A protein surface that mixes oily and charged side chains sets a binder two chemical tasks. It must cover the oily groups closely enough to displace water, and it must offer partners to any polar groups it buries along the way. The site here is such a mixture, on the twitching motility protein PilT from Bacillota, and the binder is a nanobody. All structures and outcomes that follow come from computer prediction, with nothing measured in the lab.

The target, which may be one domain of the protein: MIQYILGAKGAGKTKWLIDHANEDLHGGNGNIAFVEVDDDHIFSLDYNVRLINATEYGLENLDQFYGFLCGMLAMDYDLEKIYVDGIYKVLDLSVEDLETLRERLEALDIENREIYINVDYVESEIPDALKEYAQEVSLEA

The starting nanobody: QVQLQESGGGLVQAGGSLRLSCAVSGILARDYDVYWYRQAPGKQRELVAIIKRNGKLIYADSAKGRFTISRDNTKNTVYLQMDNLKPEDTAVYYCNANRGLAMYWGQGTQVTVSS

Predicted complex (target, then binder):
């Protein structure tokens, strides 16, 4: 299952990912990976979350990012959830790229695995076909 | 087989010092980010210090100015020098080596700081 996490800048996309990664460890037995593009989250994430900085791997385009995700899934059979924070800061991912990525990931046999990717779009900026694979977050008082 | 073995814990009076060791076998400590965590009774395990592969040192606020993490590549060992110890530093201390999806834990060493 793949889900794009949408929202305006400052809407809480990163917080949503961190909170859910930490919650999954407390409520489940799964292996959780958190992919970041900076070194900002080490004190916010549970010690059992595998924290990976994507900038170390030379990702320059959609195909390389897809291959990176495939590599993670192939190398760790027990990996249940992948959270990806901020990939849009290092890759220029269009809406068409998001549609392509979703299709490729669904073509893999990953039915017991979940991938969450925050992106710098709001719900009004994506086509209806992607809305089934997306959720928008906002910080409400 | 990868093995991390902590040592150097014990009982010490407040204001004292201890040096913890994390002896690493099966991998090279220099190739991993190596972490020290601690867990006090009834509390969540918390990060204390990191020595990254590139040599960068990162400390939790509770450790800054009192603790020093270092690595000796000839002994394949990571150290945590703990100075000016306080009763709230009482915990089991764990080392952890982390790179990509690889993650290895030691079994922990008890540190007890008496007032």
């Amino acid at each position: 299952m793949i889900q794009y996490i949408l929202g305006a800048k400052g809407a809480g996309k990163t917080k949503w990912l961190i909170d859910h990664a930490n919650e999954d460890l407390h409520g489940g037995n799964g292996n959780i990976a958190f992919v970041e593009v900076d070194d900002d989250h080490i004190f916010s994430l549970d010690y059992n979350v595998r924290l990976i900085n994507a900038t170390e791997y030379g990702l320059e385009n959609l195909d390389q990012f897809y291959g990176f995700l495939c590599g993670m899934l192939a190398m760790d059979y027990d990996l249940e959830k992948i959270y990806v924070d901020g990939i849009y800061k290092v890759l220029d991912l269009s809406v068409e790229d998001l549609e392509t990525l979703r299709e490729r990931l669904e073509a893999l046999d990953i039915e017991n695995r979940e991938i969450y990717i925050n992106v710098d779009y709001v719900e009004s900026e994506i086509p209806d076909a992607l809305k089934e694979y997306a959720q928008e977050v906002s910080l409400e008082a | 087989q990868v093995q991390l073995q902590e040592s150097g814990g014990g009982l010490v009076q407040a204001g004292g010092s201890l040096r913890l060791s994390c002896a690493v076998s099966g991998i090279l400590a220099r190739d991993y980010d190596v972490y020290w965590y601690r867990q006090a009774p009834g509390k969540q395990r918390e990060l204390v210090a990191i020595i990254k592969r590139n040599g960068k040192l990162i400390y939790a606020d509770s450790a800054k100015g009192r603790f020093t993490i270092s690595r000796d590549n000839t002994k394949n060992t990571v150290y945590l020098q703990m100075d000016n110890l306080k009763p709230e530093d009482t915990a089991v201390y764990y080392c952890n080596a982390n790179r990509g999806l690889a993650m290895y834990w030691g079994q922990g060493t008890q540190v007890t700081v008496s007032s």

Residues are numbered sequentially along each chain, without an antibody numbering scheme. At the start, the nanobody's framework and CDR2 loop lie against the target's I42, F43 and Y47. CDR2 also reaches the target's acidic D39 and E56, while CDR3 meets its R50, I52 and M72. Each design makes one swap in the best design so far and is compared with it.

The first swap is M103V, at a CDR3 methionine that rests against the target's R50. Computed binding goes down. The model finds no convincing placement for this nanobody, so there are no new contacts to read, but a short, branched valine may lack methionine's reach.

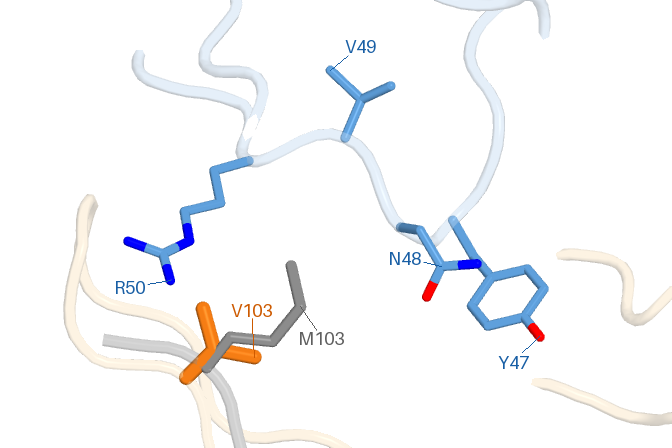
M103V near the target's Y47, V49 and R50, with the old side chain in gray, the new one in orange and target residues in blue. Dashes in these pictures mark polar contacts in a single prediction; the text counts only contacts that most of the models share.

Also in CDR3, L101 touches the target's I52 and M72. With L101Y, the nanobody is a poorer predicted binder. Its position on the target becomes uncertain, perhaps because a broad ring is awkward where leucine sits.

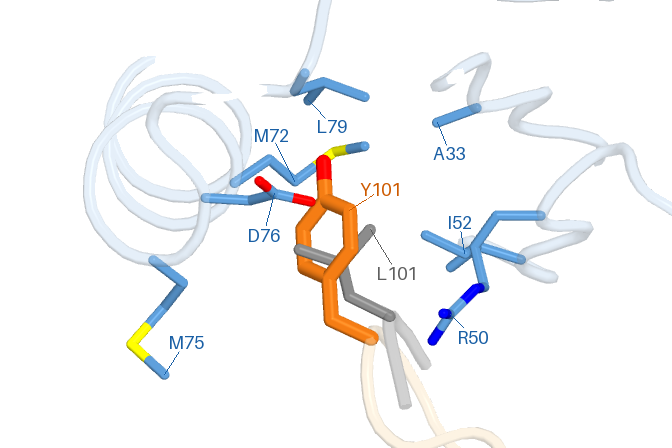
L101Y among the target's R50, I52, M72 and M75.

L101I gives that same contact with the target's I52 and M72 to an isomer of leucine. It ranks worse, again without a reliable complex. Isoleucine is about as oily but branches nearer the backbone, which suggests that shape matters here.

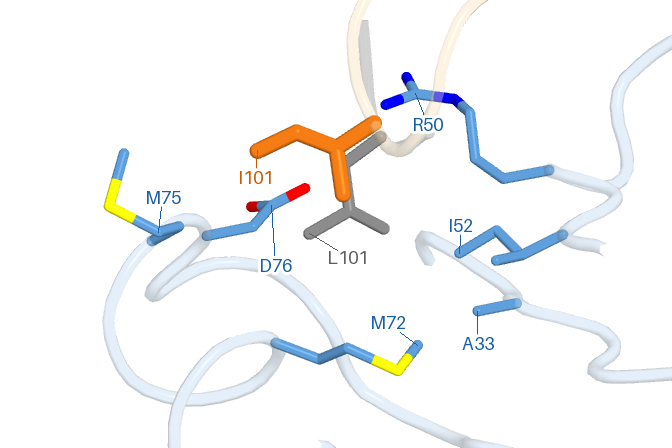
L101I beside the target's I52, M72 and M75.

L101E offers those two target residues an acid in place of leucine. This design is less likely to bind, by the model. No dependable arrangement emerges, though pulling a charge out of water to face oily neighbors is generally costly.

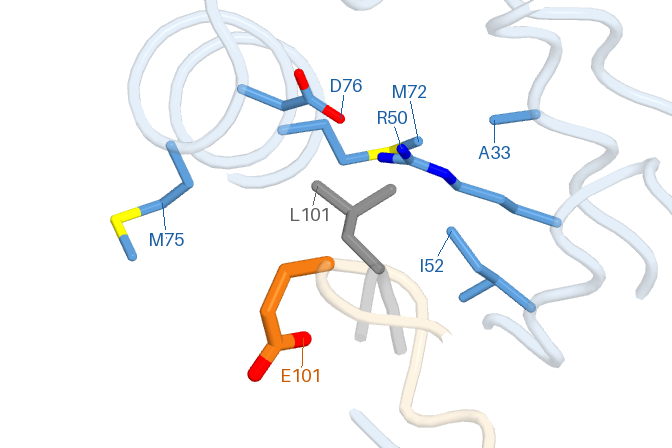
L101E with the target's R50, I52 and M72.

In CDR2, K52 forms a salt bridge with the target's D39. K52R keeps the positive charge and is predicted to be damaging. The docking is too uncertain to show why, but arginine's wider, flatter tip may fit less well than lysine's small one.

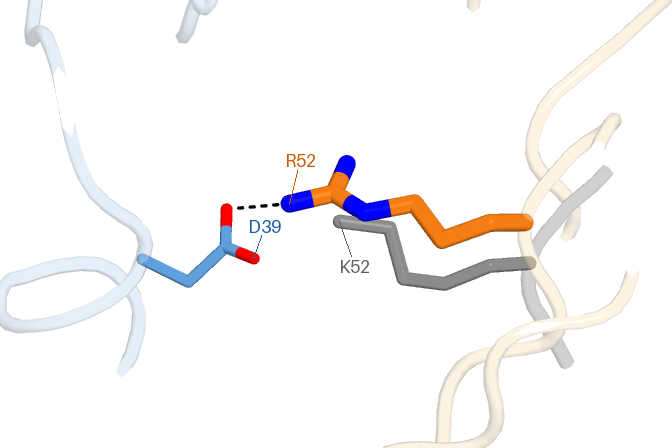
K52R next to the target's D39.

L101R puts a long, basic side chain where leucine meets the target's I52 and M72. Computed binding falls, and the model cannot settle on a complex. As with glutamate, a charge probably suits this oily spot poorly.

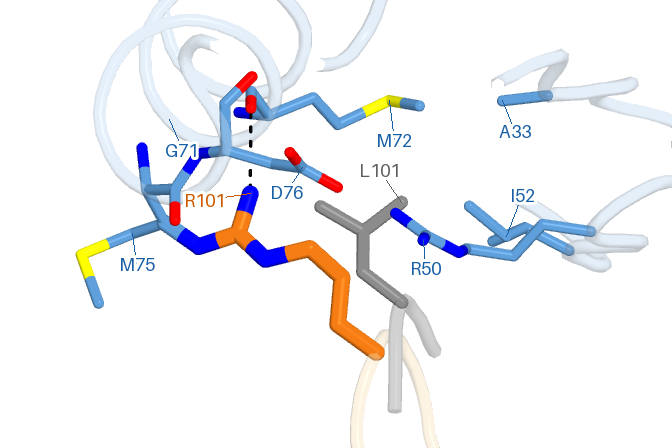
L101R near the target's R50, I52, M72 and D76.

The starting nanobody is therefore still the best design so far. Its I58, in CDR2, leans on the target's F43, and the swap I58M is predicted to be tolerated, ranking about the same. Methionine keeps that contact and also reaches the target's D39, so it seems an adequate substitute. With no clear gain, isoleucine stays.

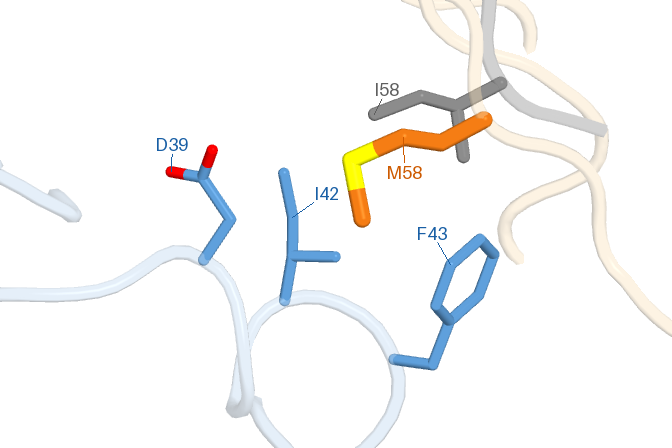
I58M beside the target's D39, I42 and F43.

G100, in CDR3, has no side chain and only grazes the target's R50, I52 and Y57. G100Y makes a far better predicted binder and becomes the best design so far. The tyrosine nestles among the target's I52, Y57, F68, G71, M72 and M75. It hydrogen bonds to the backbone of the target's F68 and M72, while its own backbone bonds to the target's Y57. Next door, the binder's L101 gains contact with the target's M75.

The likely explanation is that glycine leaves a hydrophobic pocket empty. Tyrosine can fill it with a ring and still offer a hydroxyl to the polar backbone in its wall.

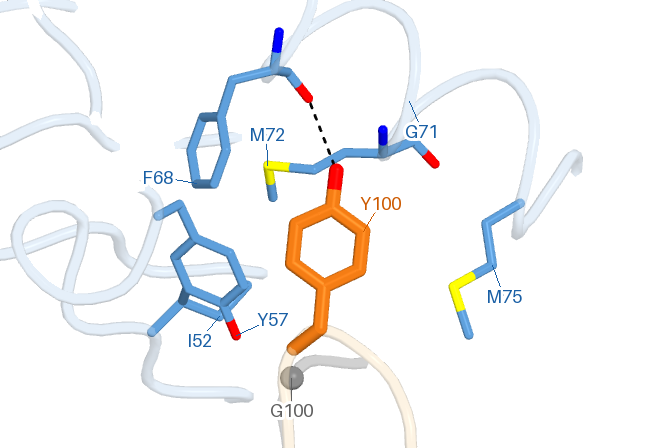
G100Y among the target's I52, Y57, F68, G71, M72 and M75.

With Y100 in place, the next swap is N98R, at a CDR3 asparagine that has no consistent contact with the target. Computed binding goes up, and the arginine is kept. It hydrogen bonds to the backbone of the target's Y47 and V49. Arginine is long and rich in hydrogen bond donors, so it probably reaches carbonyl oxygens that asparagine cannot.

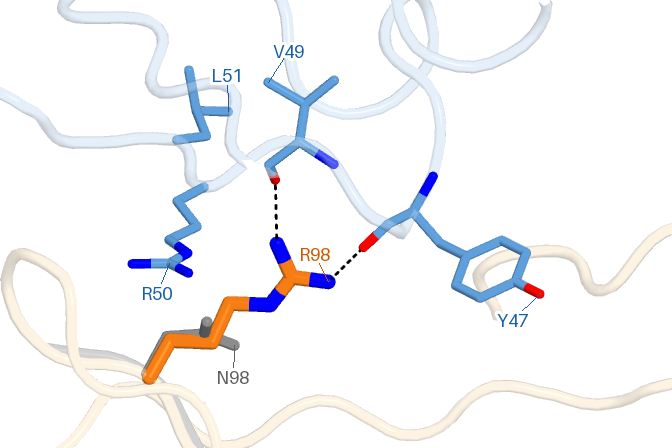
N98R alongside the target's Y47, V49, R50 and L51.

In CDR1, D33 sits close to the target's E56, and both are negatively charged. D33N is predicted to be advantageous, joining Y100 and R98 in the best design so far. The asparagine hydrogen bonds to the target's E56, although a backbone hydrogen bond from the binder's L101 to the target's R50 is lost. Trading an acid for an amide of similar size appears to turn repulsion into attraction.

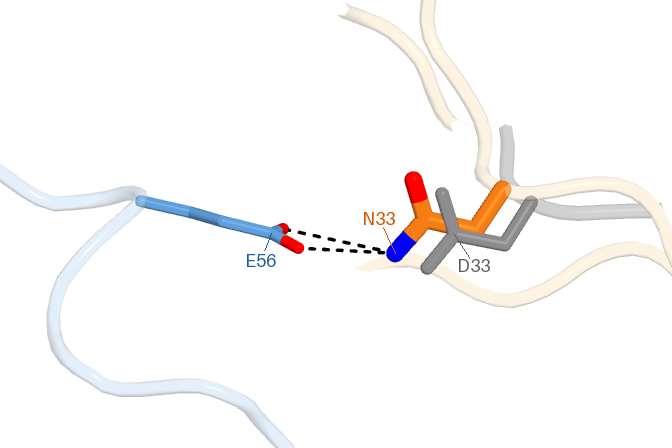
D33N facing the target's E56.

A29F enlarges a CDR1 alanine that makes no lasting contact with the target. The design ranks about the same and is not adopted. Phenylalanine finds no steady partner either, which probably explains the lack of change. Elsewhere, the binder's L101 regains its backbone bond to the target's R50, and the binder's R98 loses its bond to the target's Y47.

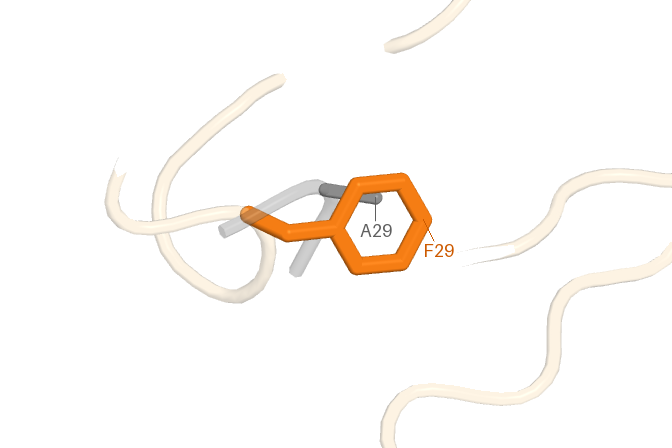
A29F, with no target residue close enough to be drawn.

In the best design so far, the binder's I58 touches both D39 and F43 of the target. I58V shortens it by one carbon, and the result is less likely to bind, by the model. Valine keeps only the contact with F43. The binder's K52 also stops packing against the target's D39, and its L101 loses the target's L79 while recovering the backbone bond to the target's R50. Since methionine was tolerated earlier, reach may matter more than exact shape at this position.

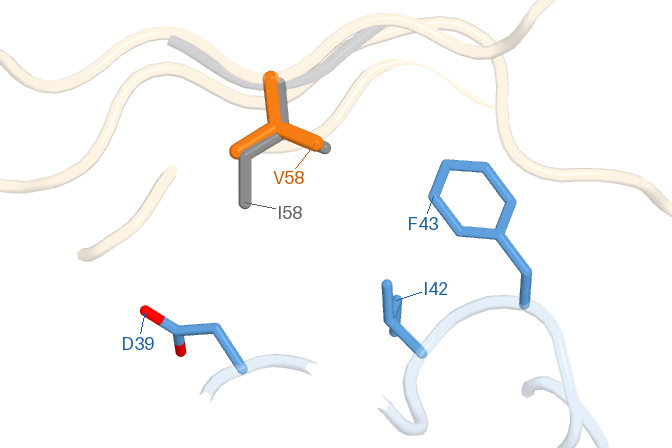
I58V near the target's D39, I42 and F43.

Y100P replaces the tyrosine that fills the pocket between the target's I52, Y57, F68 and M72. It ranks far worse, and no trustworthy complex is found. Proline is presumably too small for the pocket, has no hydroxyl or backbone NH to donate a hydrogen bond, and may bend the loop as well.

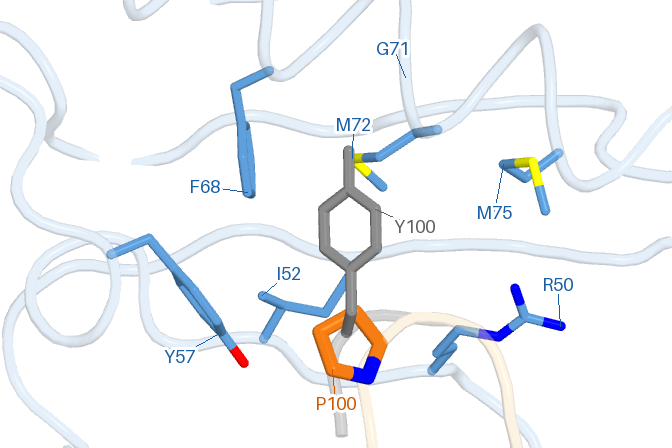
Y100P with the target's I52, Y57, F68, M72 and M75.

Y100G takes the tyrosine out of the same pocket and restores the original glycine, this time with R98 and N33 present. Computed binding drops sharply. Glycine merely brushes the target's I52 and Y57. The binder's N33 also loses its bond to the target's E56, and its L101 loses the target's M75, suggesting that the tyrosine helps hold other parts of the interface in place.

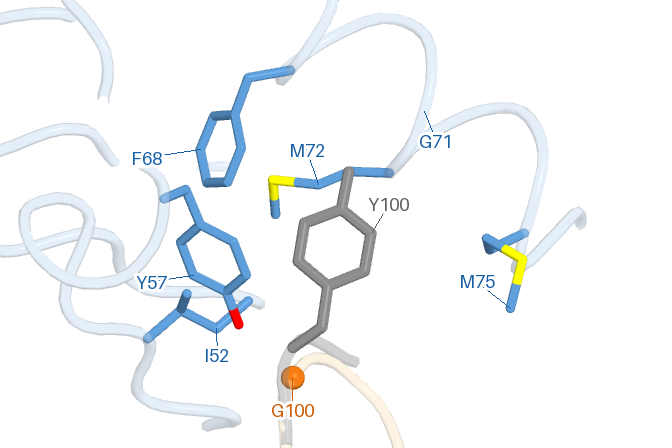
Y100G with the target's I52, Y57, F68 and M72.

The binder's R99, between R98 and Y100, makes only glancing contact with the target's Y57. R99P is predicted to be severely damaging. Proline has no steady contact of its own, and both neighbors suffer: R98 loses its bonds to the backbone of the target's Y47 and V49, and Y100 loses its backbone bond to the target's Y57. Proline's restricted backbone probably distorts the loop that positions them.

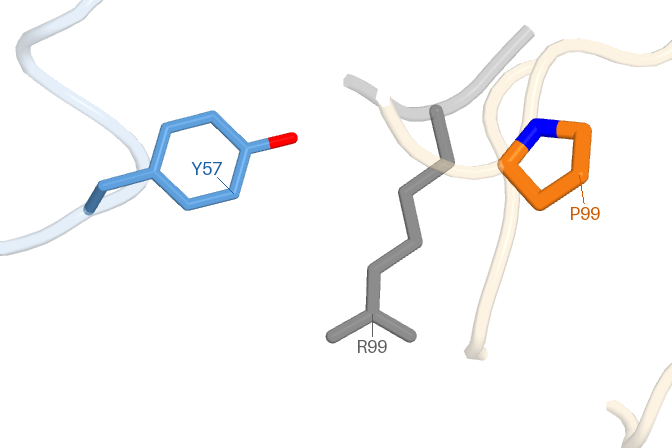
R99P beside the target's Y57.

L101Y is tried again in the current nanobody, where the leucine contacts the target's I52, M72, M75 and L79. The design is a much poorer predicted binder. The tyrosine keeps the last three but gives up I52. It adds packing against the target's R50 and D76, a hydrogen bond to D76 and a backbone bond to R50. These gains do not explain the drop, though leucine's fit against the target's I52 may be worth more than all of them.

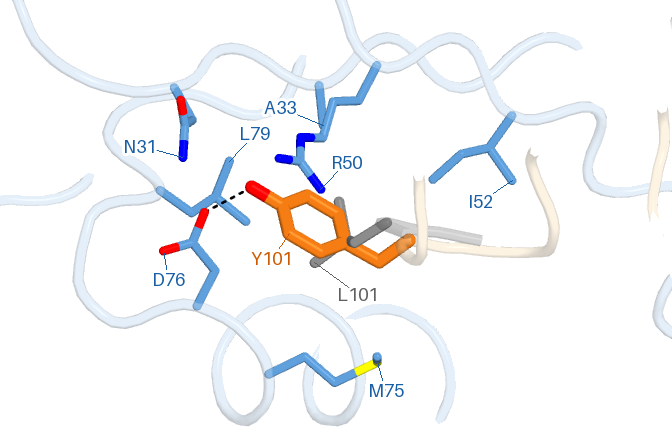
L101Y among the target's R50, I52, M75, D76 and L79.

The binder's K52 now lies against the target's D39 and forms salt bridges with both D39 and E56. With K52W, the nanobody is far less likely to bind, by the model. Tryptophan still touches D39, but the salt bridges are gone. Given that arginine also ranked worse, this position seems to need both a positive charge and a slender side chain.

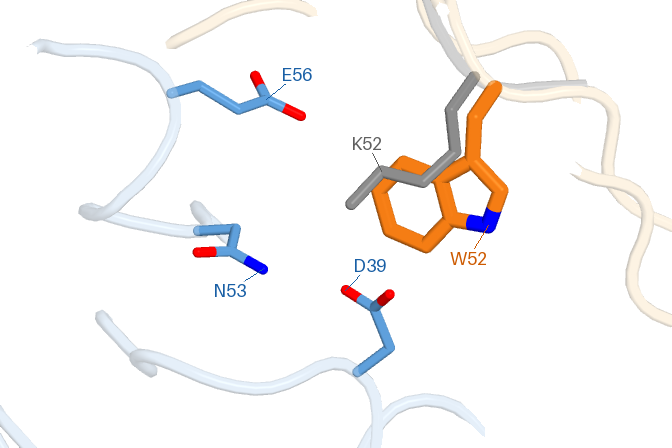
K52W near the target's D39, N53 and E56.

The best design overall carries D33N, N98R and G100Y. It ranks far better than the starting nanobody, and its interface is predicted with confidence.

Its sequence: QVQLQESGGGLVQAGGSLRLSCAVSGILARDYNVYWYRQAPGKQRELVAIIKRNGKLIYADSAKGRFTISRDNTKNTVYLQMDNLKPEDTAVYYCNARRYLAMYWGQGTQVTVSS

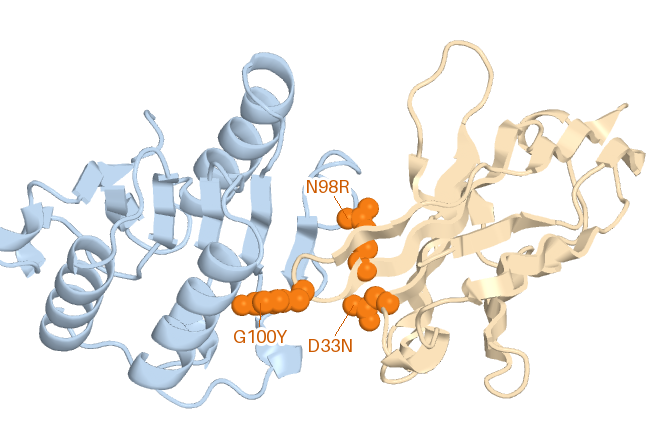
The whole final complex, with the target in pale blue, the binder in pale orange and the side chains that differ from the start as orange spheres.

On this target, the predictions favor above all a filled pocket among the target's I52, Y57, F68, G71, M72 and M75. Tyrosine at binder position 100 supplies both bulk and hydrogen bonding there. Beside it, they favor leucine at 101 over every replacement tried, and a long hydrogen bond donor, arginine, at 98 to reach the target's backbone at Y47 and V49.

Facing the target's acidic D39 and E56, they favor lysine at binder position 52 and neutral asparagine at 33, with the binder's R53 and K56 adding salt bridges. The target's I42, F43 and Y47 are covered by the binder's Y37, R45, L47, I50, I58, A60 and W105. Of these only position 58 was varied, and it appears to need a hydrophobic side chain longer than valine.

The things to avoid, by these predictions, are an acid facing the target's E56, proline at binder positions 99 or 100, glycine at 100, a charge, ring or isoleucine at 101, a bulkier residue at 52, and valine in place of methionine at 103.